YoeB is the ribosome-dependent mRNA-cleaving toxin of a bacterial toxin-antitoxin pair. The site addressed here by a nanobody (VHH) comprised a short N-terminal strand and the neighbouring helices, which presented a mixture of aromatic, aliphatic and polar side chains. All structures, and whether each change helped or hurt binding, were computational predictions that no measurement confirmed.

Target sequence: MHLIFSENAWDDYLYWQKTDKKILTRINNIIKDIQRSPFEGIGKPEPLKHNLSGYWSRRIDDEHRIIYKVQEDGILIAQLRYHY

Starting nanobody sequence: EVQLVESGGGLVQPGGSLTLSCAASGFTFSDNSMAWYRQAPGKKRELVAGITPGGYIAYMDSVKGRFTISRDNAKNSVYLQMNSLRAEDTAVYYCATVYDDDGDGEYSRGDDLLWGQGTLVTVSS

Folding the sequences together gives this model.
Amino acid sequence: MHLIFSENAWDDYLYWQKTDKKILTRINNIIKDIQRSPFEGIGKPEPLKHNLSGYWSRRIDDEHRIIYKVQEDGILIAQLRYHY
Amino acid sequence: EVQLVESGGGLVQPGGSLTLSCAASGFTFSDNSMAWYRQAPGKKRELVAGITPGGYIAYMDSVKGRFTISRDNAKNSVYLQMNSLRAEDTAVYYCATVYDDDGDGEYSRGDDLLWGQGTLVTVSS
């Protein structure tokens, strides 16, 4: 399944690479799990509502989430930092 | 000492193609995200394409479907294949990576990236 980062997710990824390698490792593991099974797995997958309908979240920790959308041609990673 | 050396720029007609290359040294290439950024005259530097160590990719919207980023960890190199070039693609293209010195630094977009000297791409009739 093809996976692409938004520009915002790219900057979030670089943020973690610079500031916290443990969190980056967890992010990599969650992204791999999203590719394996987009709607169930690590980090309490939840569908989002309202203006984010069609997006899902996975928990990185109490403060941070991975926000992503499953599309016909793959998976868009929209955000890797903060909580929506 | 970290070095990033870009090559492959030049003058090309609209609709043409170029391949940019970036040779990296002085750090563990396979562990670091690599990217191409560009700066057109009078504009801010902007992300063109990025690739993580695991092969996850980002593209700016205007180049999606036309440009392809790839990496070769055995050669410590990152590439940008540019197809269907347009006049608005004219810019200096920079290879970049995040320098990670201790994992306790702050990150500012653009300010914490290490850049090469750039390679000029001109798309003109």
């Amino acid at each position: 399944m093809h996976l692409i980062f938004s520009e915002n997710a790219w900057d979030d990824y670089l943020y973690w690479q610079k500031t916290d390698k443990k969190i980056l490792t967890r992010i990599n593991n969650i992204i791999k799990d999203i590719q394996r099974s987009p709607f169930e797995g690590i980090g309490k997958p939840e569908p989002l509502k309202h203006n984010l309908s069609g997006y899902w979240s996975r928990r990185i920790d109490d403060e941070h989430r991975i926000i992503y959308k499953v599309q016909e041609d793959g998976i868009l990673i929209a955000q890797l930092r903060y909580h929506y | 000492e970290v070095q990033l050396v870009e090559s492959g720029g030049g003058l090309v007609q609209p609709g043409g193609s170029l391949t940019l290359s970036c040779a990296a040294s002085g750090f563990t290439f396979s562990d670091n995200s690599m990217a191409w950024y560009r700066q057109a005259p009078g504009k801010k530097r902007e992300l063109v394409a990025g690739i993580t160590p695991g092969g996850y990719i980002a593209y700016m919207d205007s180049v999606k479907g036309r440009f392809t980023i790839s990496r070769d960890n055995a050669k410590n190199s990152v590439y940008l294949q540019m197809n269907s070039l347009r006049a608005e693609d004219t810019a200096v293209y920079y290879c970049a990576t995040v320098y990670d010195d201790d994992g306790d630094g702050e990150y500012s977009r653009g300010d914490d990236l290490l850049w090469g000297q750039g390679t000029l791409v001109t798309v003109s009739s």

Residues were numbered sequentially along each chain, without an antibody numbering scheme. In the starting model, target Trp10 lay among binder Ser33, Ala35, Leu47, Thr52 and Ala58 and formed a hydrogen bond with framework Tyr37. The binder's CDR2 ran alongside the target strand, CDR1 hydrogen-bonded to target Gln17, and CDR3 covered the helical surface around target Asp11, Leu14, Tyr15 and Lys18. Each trial was made from, and compared with, the best design so far, termed the parent.

Trial 1 put aspartate in place of Ala35 in CDR1 and methionine in place of Gly50 in CDR2. Ala35 had rested against target Trp10, which Gly50 only grazed. The pair was expected to reduce affinity sharply and was dropped. No reliable binding pose emerged. A buried charge or added bulk beside the indole ring could each have been responsible.

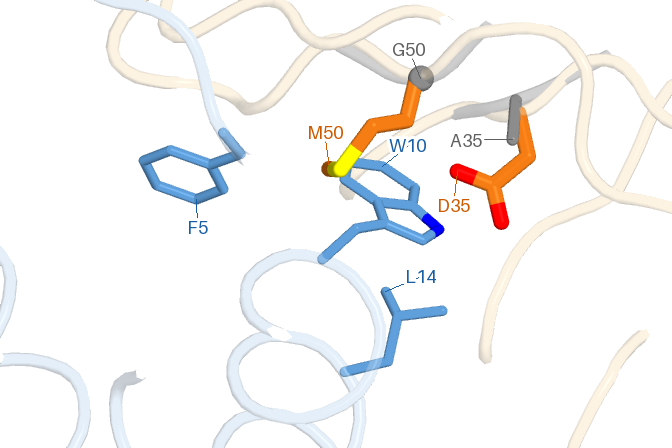
Aspartate in place of Ala35 and methionine in place of Gly50, laid onto the parent's pose, with old side chains gray, new ones orange and target Phe5, Trp10 and Leu14 blue. Here and below, any dashes link polar atoms that lie close in one sampled model; only those that persist from model to model count as bonds in the text.

Trial 2 combined leucine in place of Ile51 in CDR2 with isoleucine in place of Tyr107 in CDR3. Ile51 had scarcely reached target Trp10, whereas Tyr107 lay across target Leu14, Tyr15 and Lys18. The modelled interface deteriorated, and the parent was retained. Leu51 stayed marginal, and Ile107 merely brushed Lys18, suggesting that the shorter side chain could not cover the helix as the ring had.

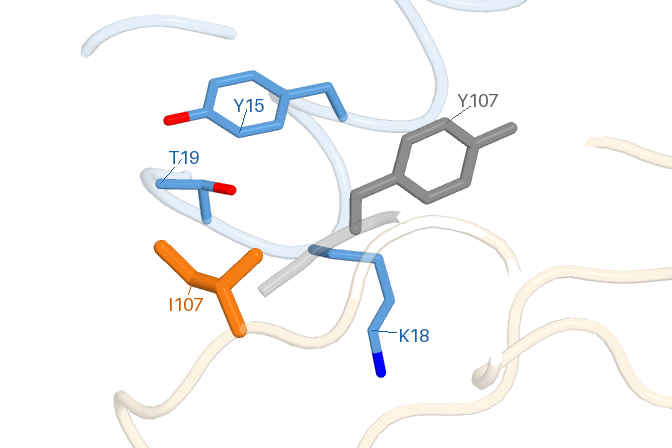
Isoleucine in place of Tyr107 near target Tyr15, Lys18 and Thr19, with the parent laid onto the new pose.

Trial 3 introduced proline in place of Val98 and arginine in place of Glu106, both in CDR3. The valine had contacted target Leu14 and Lys18, and the glutamate lightly touched target Lys18 and Thr19. These mutations were expected to enhance affinity and were carried forward. Both new residues kept the old contacts, while binder Asp112 gained a backbone hydrogen bond to Lys18. Proline may have stiffened the loop, or arginine may have eased repulsion among its many acidic residues; the two effects were not separated.

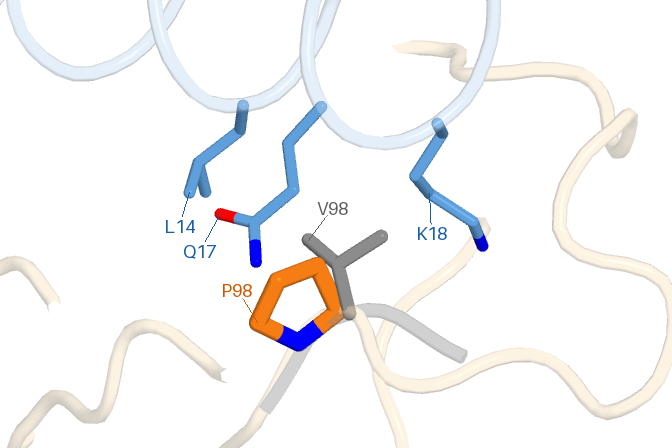
Proline in place of Val98, with target Leu14, Gln17 and Lys18.

Trial 4 tested tyrosine in place of Ser33 in CDR1 and tyrosine in place of Asp112 in CDR3. Ser33 had sat against target Trp10 and hydrogen-bonded to target Gln17, while Asp112 met target Lys18 through packing and a backbone hydrogen bond. A large reduction in affinity was expected, so neither was kept. The variant could not be placed on the target with confidence. Crowding beside Trp10 was a plausible cause, although the CDR3 mutation may also have contributed.

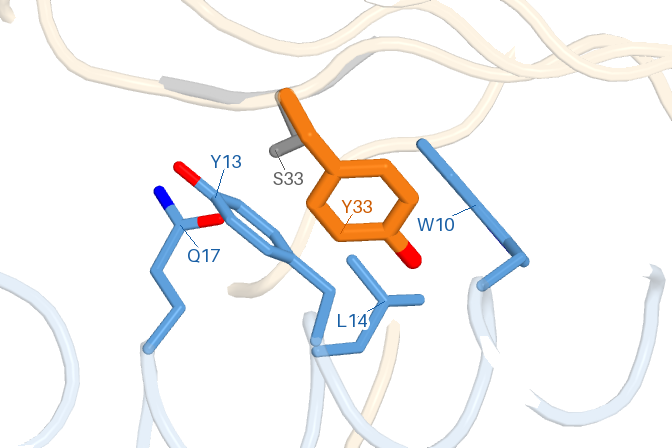
Tyrosine in place of Ser33, laid onto the parent's pose, with target Trp10, Tyr13, Leu14 and Gln17.

Trial 5 altered CDR2, with tryptophan in place of Tyr56 and leucine in place of Ile57. Tyr56 had contacted target Leu3, Phe5 and Ile31; Ile57 touched target Ile4 and paired its backbone with that of Phe5. The modelled interface improved, and this variant became the parent. Trp56 kept the tyrosine's partners, extended to target Asn28 and Lys32, and hydrogen-bonded to target Gln35. Leu57 preserved the backbone pairing. The larger ring probably filled the space between strand and helix more fully, outweighing losses in CDR3, where Tyr107 gave up its contacts with target Asp11 and Tyr15.

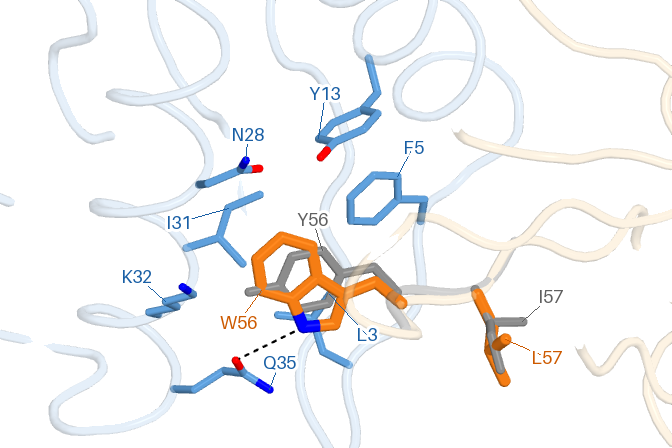
Tryptophan in place of Tyr56 and leucine in place of Ile57, with target Leu3, Phe5, Asn28, Ile31, Lys32 and Gln35.

Trial 6 used threonine in place of Ser33 and threonine in place of Asp101 in CDR3. The serine had engaged target Trp10 and Gln17, but the aspartate had no persistent target contact in this parent. The modelled interface deteriorated markedly, and the pair was discarded. Thr33 added a contact with target Leu14 and kept one hydrogen bond to Gln17 but lost a second, made through the backbone; Thr101 stayed off the target. The branched side chain may have shifted CDR1, though these modest changes did not explain so large a decline.

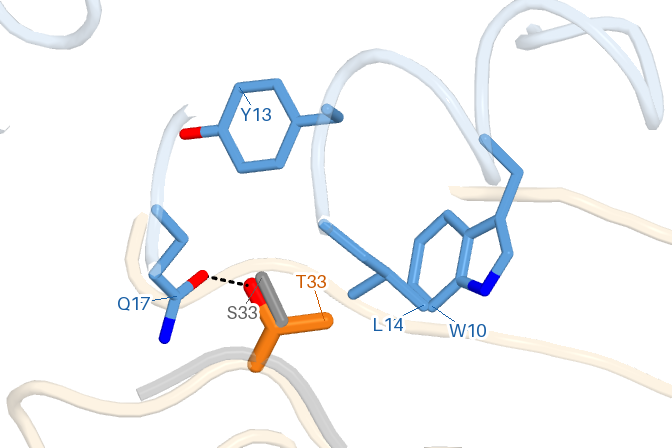
Threonine in place of Ser33, with target Trp10, Tyr13, Leu14 and Gln17.

Trial 7 brought together leucine in place of Ser33, valine in place of Ala58, valine in place of Gly103 and tyrosine in place of Gly105. Ser33 had contacted target Trp10 and Gln17, Ala58 in CDR2 lay against target Phe5 and Trp10, and the two CDR3 glycines had no lasting target partners. The set was expected to reduce affinity and was not kept. Leu33 touched more of the helix but made no hydrogen bond to Gln17, and Val58 reached target Glu7. Binder Ala35 and Tyr37 lost their hold on Trp10, and binder Asp61 approached the like-charged Glu7. The extra bulk appeared to have displaced Trp10 from its pocket.

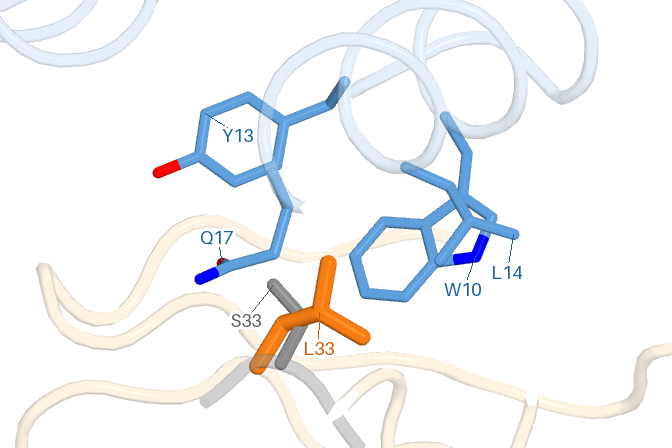
Leucine in place of Ser33, with target Trp10, Tyr13, Leu14 and Gln17.

Trial 8 changed CDR1, with leucine in place of Asn32 and phenylalanine in place of Ser33. Both original residues had hydrogen-bonded to target Gln17, and Ser33 also bordered target Trp10. Affinity was expected to fall steeply, leaving the parent in place. Modelling gave no dependable pose. Removing two polar side chains while forcing a ring into a tight space was a likely explanation.

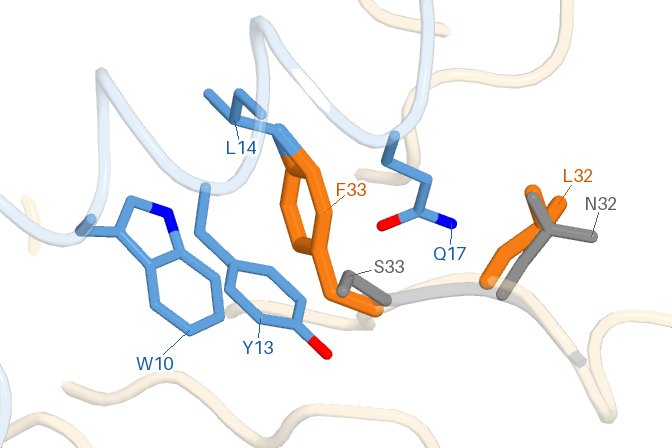
Leucine in place of Asn32 and phenylalanine in place of Ser33, with target Trp10, Tyr13, Leu14 and Gln17.

Trial 9 made a single mutation, leucine in place of Gly110, at a CDR3 position without stable target contact. The modelled interface improved, and the leucine was carried forward. It did not engage the target itself, but binder Tyr107 recovered its hydrogen bond to target Asp11 and its contact with target Tyr15, and binder Arg109 formed a salt bridge with Asp11. Replacing a flexible glycine may have favored a loop shape that presented these neighbours well.

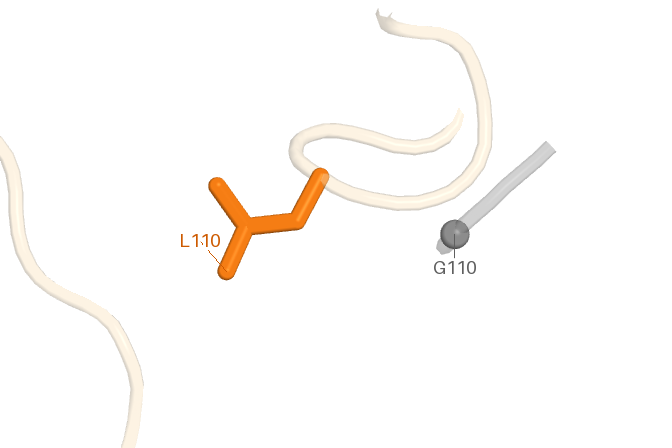
Leucine in place of Gly110, with the parent laid onto the new pose and no target residue close enough to draw.

Trial 10 comprised alanine in place of Ser33, leucine in place of Gly54 in CDR2 and, in CDR3, serine in place of Asp104 and asparagine in place of Ser108. Only Ser33 had consistently touched the target, at Trp10 and Gln17. The combination was expected to enhance affinity, and all four mutations entered the parent. Ala33 lay against Trp10 and bonded to Gln17 through the backbone, so the serine hydroxyl appeared dispensable. Leu54 reached target Asn28, binder Pro53 met target Tyr13, and binder Arg106 gained a backbone hydrogen bond to target Lys18, although binder Asp31 lost one to Gln17. A compact residue 33 and broader CDR2 packing may both have helped, but no mutation could be credited alone.

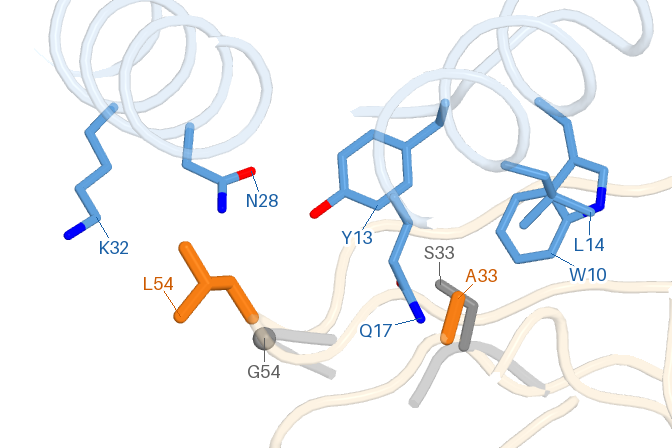
Alanine in place of Ser33 and leucine in place of Gly54, with target Trp10, Tyr13, Gln17, Asn28 and Lys32.

Trial 11 paired phenylalanine in place of Thr52 in CDR2 with leucine in place of Tyr107. Thr52 had contacted target Phe5 and Tyr13, while Tyr107 hydrogen-bonded to target Asp11 and covered target Leu14, Tyr15 and Lys18. The modelled interface deteriorated severely, and the parent stood. Phe52 added contact with target Trp10, but Leu107 no longer held the target, and binder Asn32 and Ala33 lost their hydrogen bonds to target Gln17. The new ring may have wedged CDR1 away just as CDR3 lost an anchor.

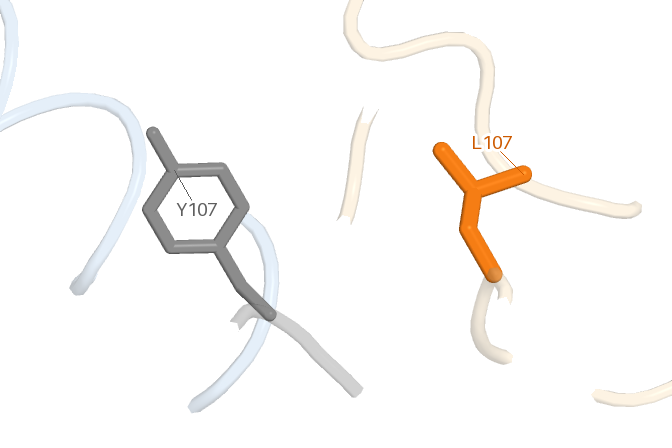
Leucine in place of Tyr107, with the parent laid onto the new pose and no target residue near enough to show.

Trial 12 examined leucine in place of Trp56, whose ring had spanned target Leu3, Phe5, Asn28, Ile31 and Lys32 and hydrogen-bonded to target Gln35. This mutation was expected to reduce affinity and was set aside. Leu56 reached only Phe5 and Ile31, and binder Pro53 lost contact with target Tyr13. Hydrophobicity alone seemed insufficient without the indole's breadth and hydrogen-bond donor.

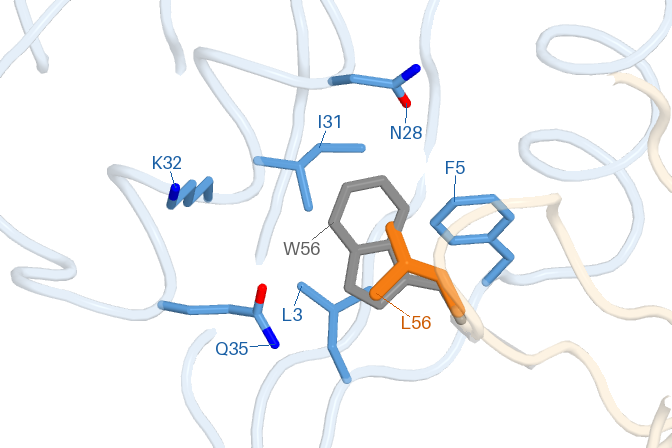
Leucine in place of Trp56, with target Leu3, Phe5, Asn28, Ile31, Lys32 and Gln35.

Trial 13 put threonine in place of Leu57, which had paired backbone to backbone with target Phe5. Predicted affinity was essentially unchanged, and the parent kept its leucine. Thr57 made the same hydrogen bond, consistent with a position that contributed mainly through its main chain.

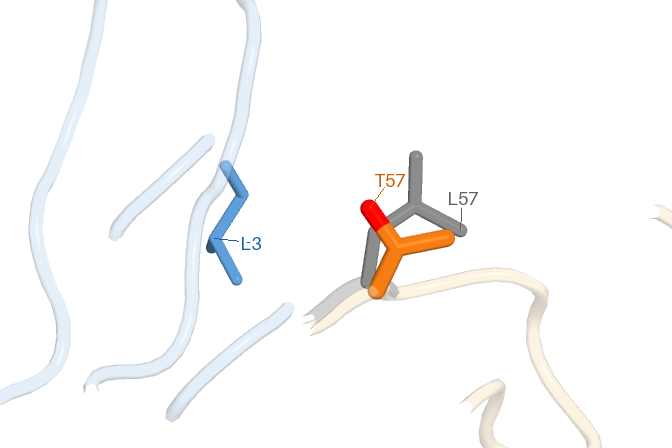
Threonine in place of Leu57, with target Leu3.

Trial 14 tested phenylalanine in place of Leu57 with threonine in place of Tyr99 in CDR3. Leu57 had supplied the backbone bond to target Phe5, and Tyr99 only skimmed target Lys18. The modelled interface deteriorated, and both were dropped. Phe57 preserved the pairing and Thr99 hydrogen-bonded to Lys18, yet binder Asp100 and Arg106 each lost an interaction with that lysine, and binder Tyr107 lost its bond to target Asp11. The new bond may have come at the expense of the wider CDR3 network, though a cost from Phe57 was not excluded.

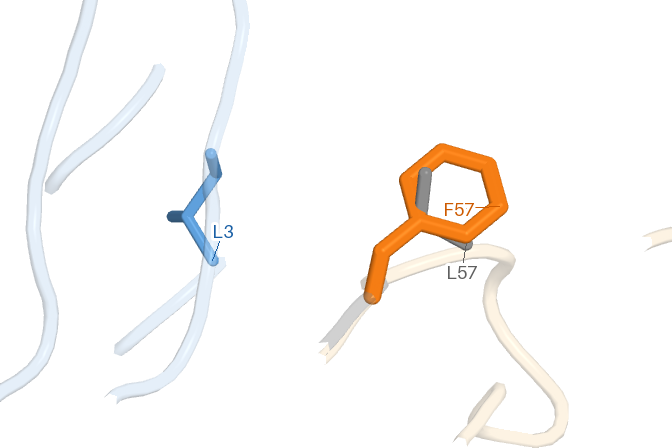
Phenylalanine in place of Leu57, with target Leu3.

Trial 15 introduced valine in place of Tyr107, which had engaged target Asp11, Leu14, Tyr15 and Lys18. Reduced affinity was expected, and the tyrosine stayed. Val107 made only glancing contact with Lys18, and binder Asp100 and Arg106 again lost interactions there. This isolated mutation supported the inference from the isoleucine and leucine variants that aliphatic side chains lacked the reach and hydroxyl suited to this surface.

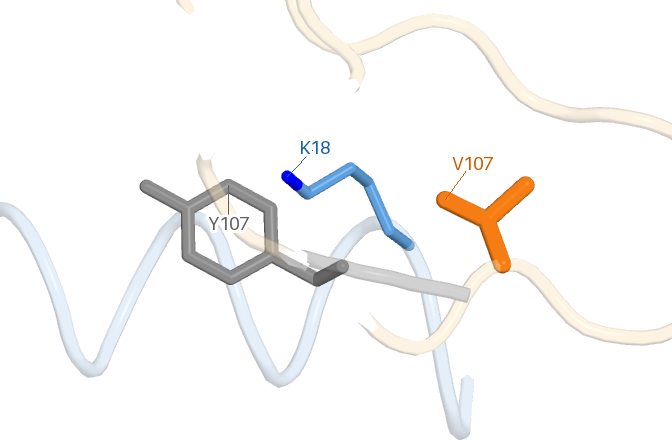
Valine in place of Tyr107 near target Lys18, with the parent laid onto the new pose.

Trial 16 combined tyrosine in place of Trp56 with threonine in place of Leu57. Trp56 had bridged the target strand and helix, and Leu57 paired with target Phe5. The modelled interface deteriorated, so the parent was retained. Thr57 kept the backbone bond, and Tyr56 held target Leu3, Phe5, Ile31 and Gln35 but missed Asn28 and Lys32. Because Thr57 alone had been neutral, the smaller ring was the probable cause.

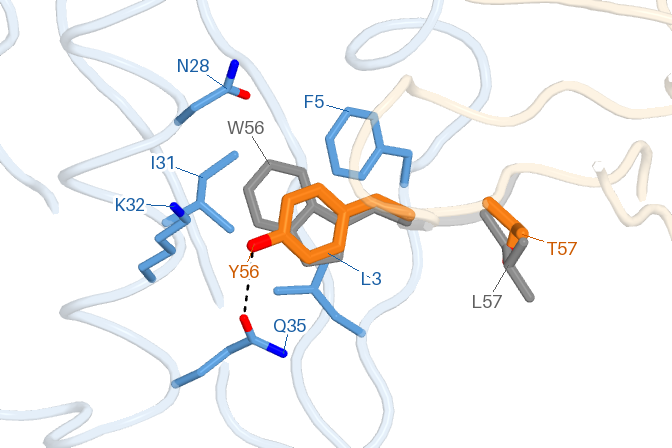
Tyrosine in place of Trp56 and threonine in place of Leu57, with target Leu3, Phe5, Asn28, Ile31, Lys32 and Gln35.

The best design overall came from trial 10 and also carried the mutations of trials 3, 5 and 9. Its interface was modelled with confidence, and its affinity was expected to be far higher than that of the starting nanobody.

Final nanobody sequence: EVQLVESGGGLVQPGGSLTLSCAASGFTFSDNAMAWYRQAPGKKRELVAGITPLGWLAYMDSVKGRFTISRDNAKNSVYLQMNSLRAEDTAVYYCATPYDDDGSGRYNRLDDLLWGQGTLVTVSS

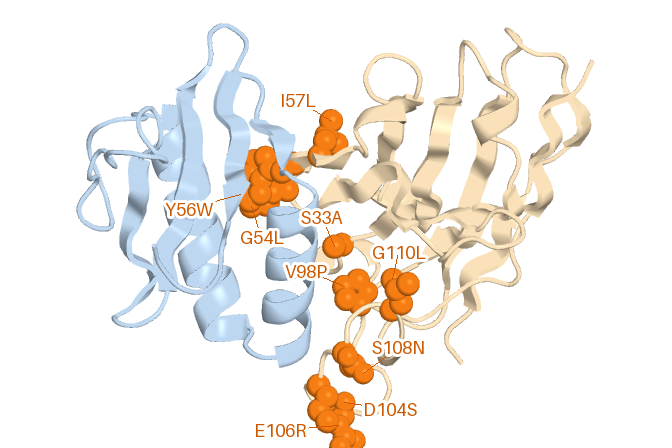
The whole final complex, with the target pale blue, the binder pale orange and side chains that differ from the start as orange spheres.

Taken together, the predictions favored a binder that enclosed target Trp10 with small side chains at positions 33, 35 and 58, offered it a hydrogen bond from Tyr37, and kept CDR1 bonded to target Gln17. In CDR2 they favored tryptophan at position 56, spanning strand and helix, and backbone pairing with target Phe5 at position 57, where leucine and threonine served about equally. In CDR3 they favored Tyr107 across the target helix, Arg109 opposite target Asp11, and acidic and backbone partners for target Lys18, possibly steadied by Pro98 and Leu110. They disfavored smaller side chains at position 56, aliphatic ones at position 107, and combinations that brought bulk or charge into the pocket around target Trp10, even when the new residues made additional contacts.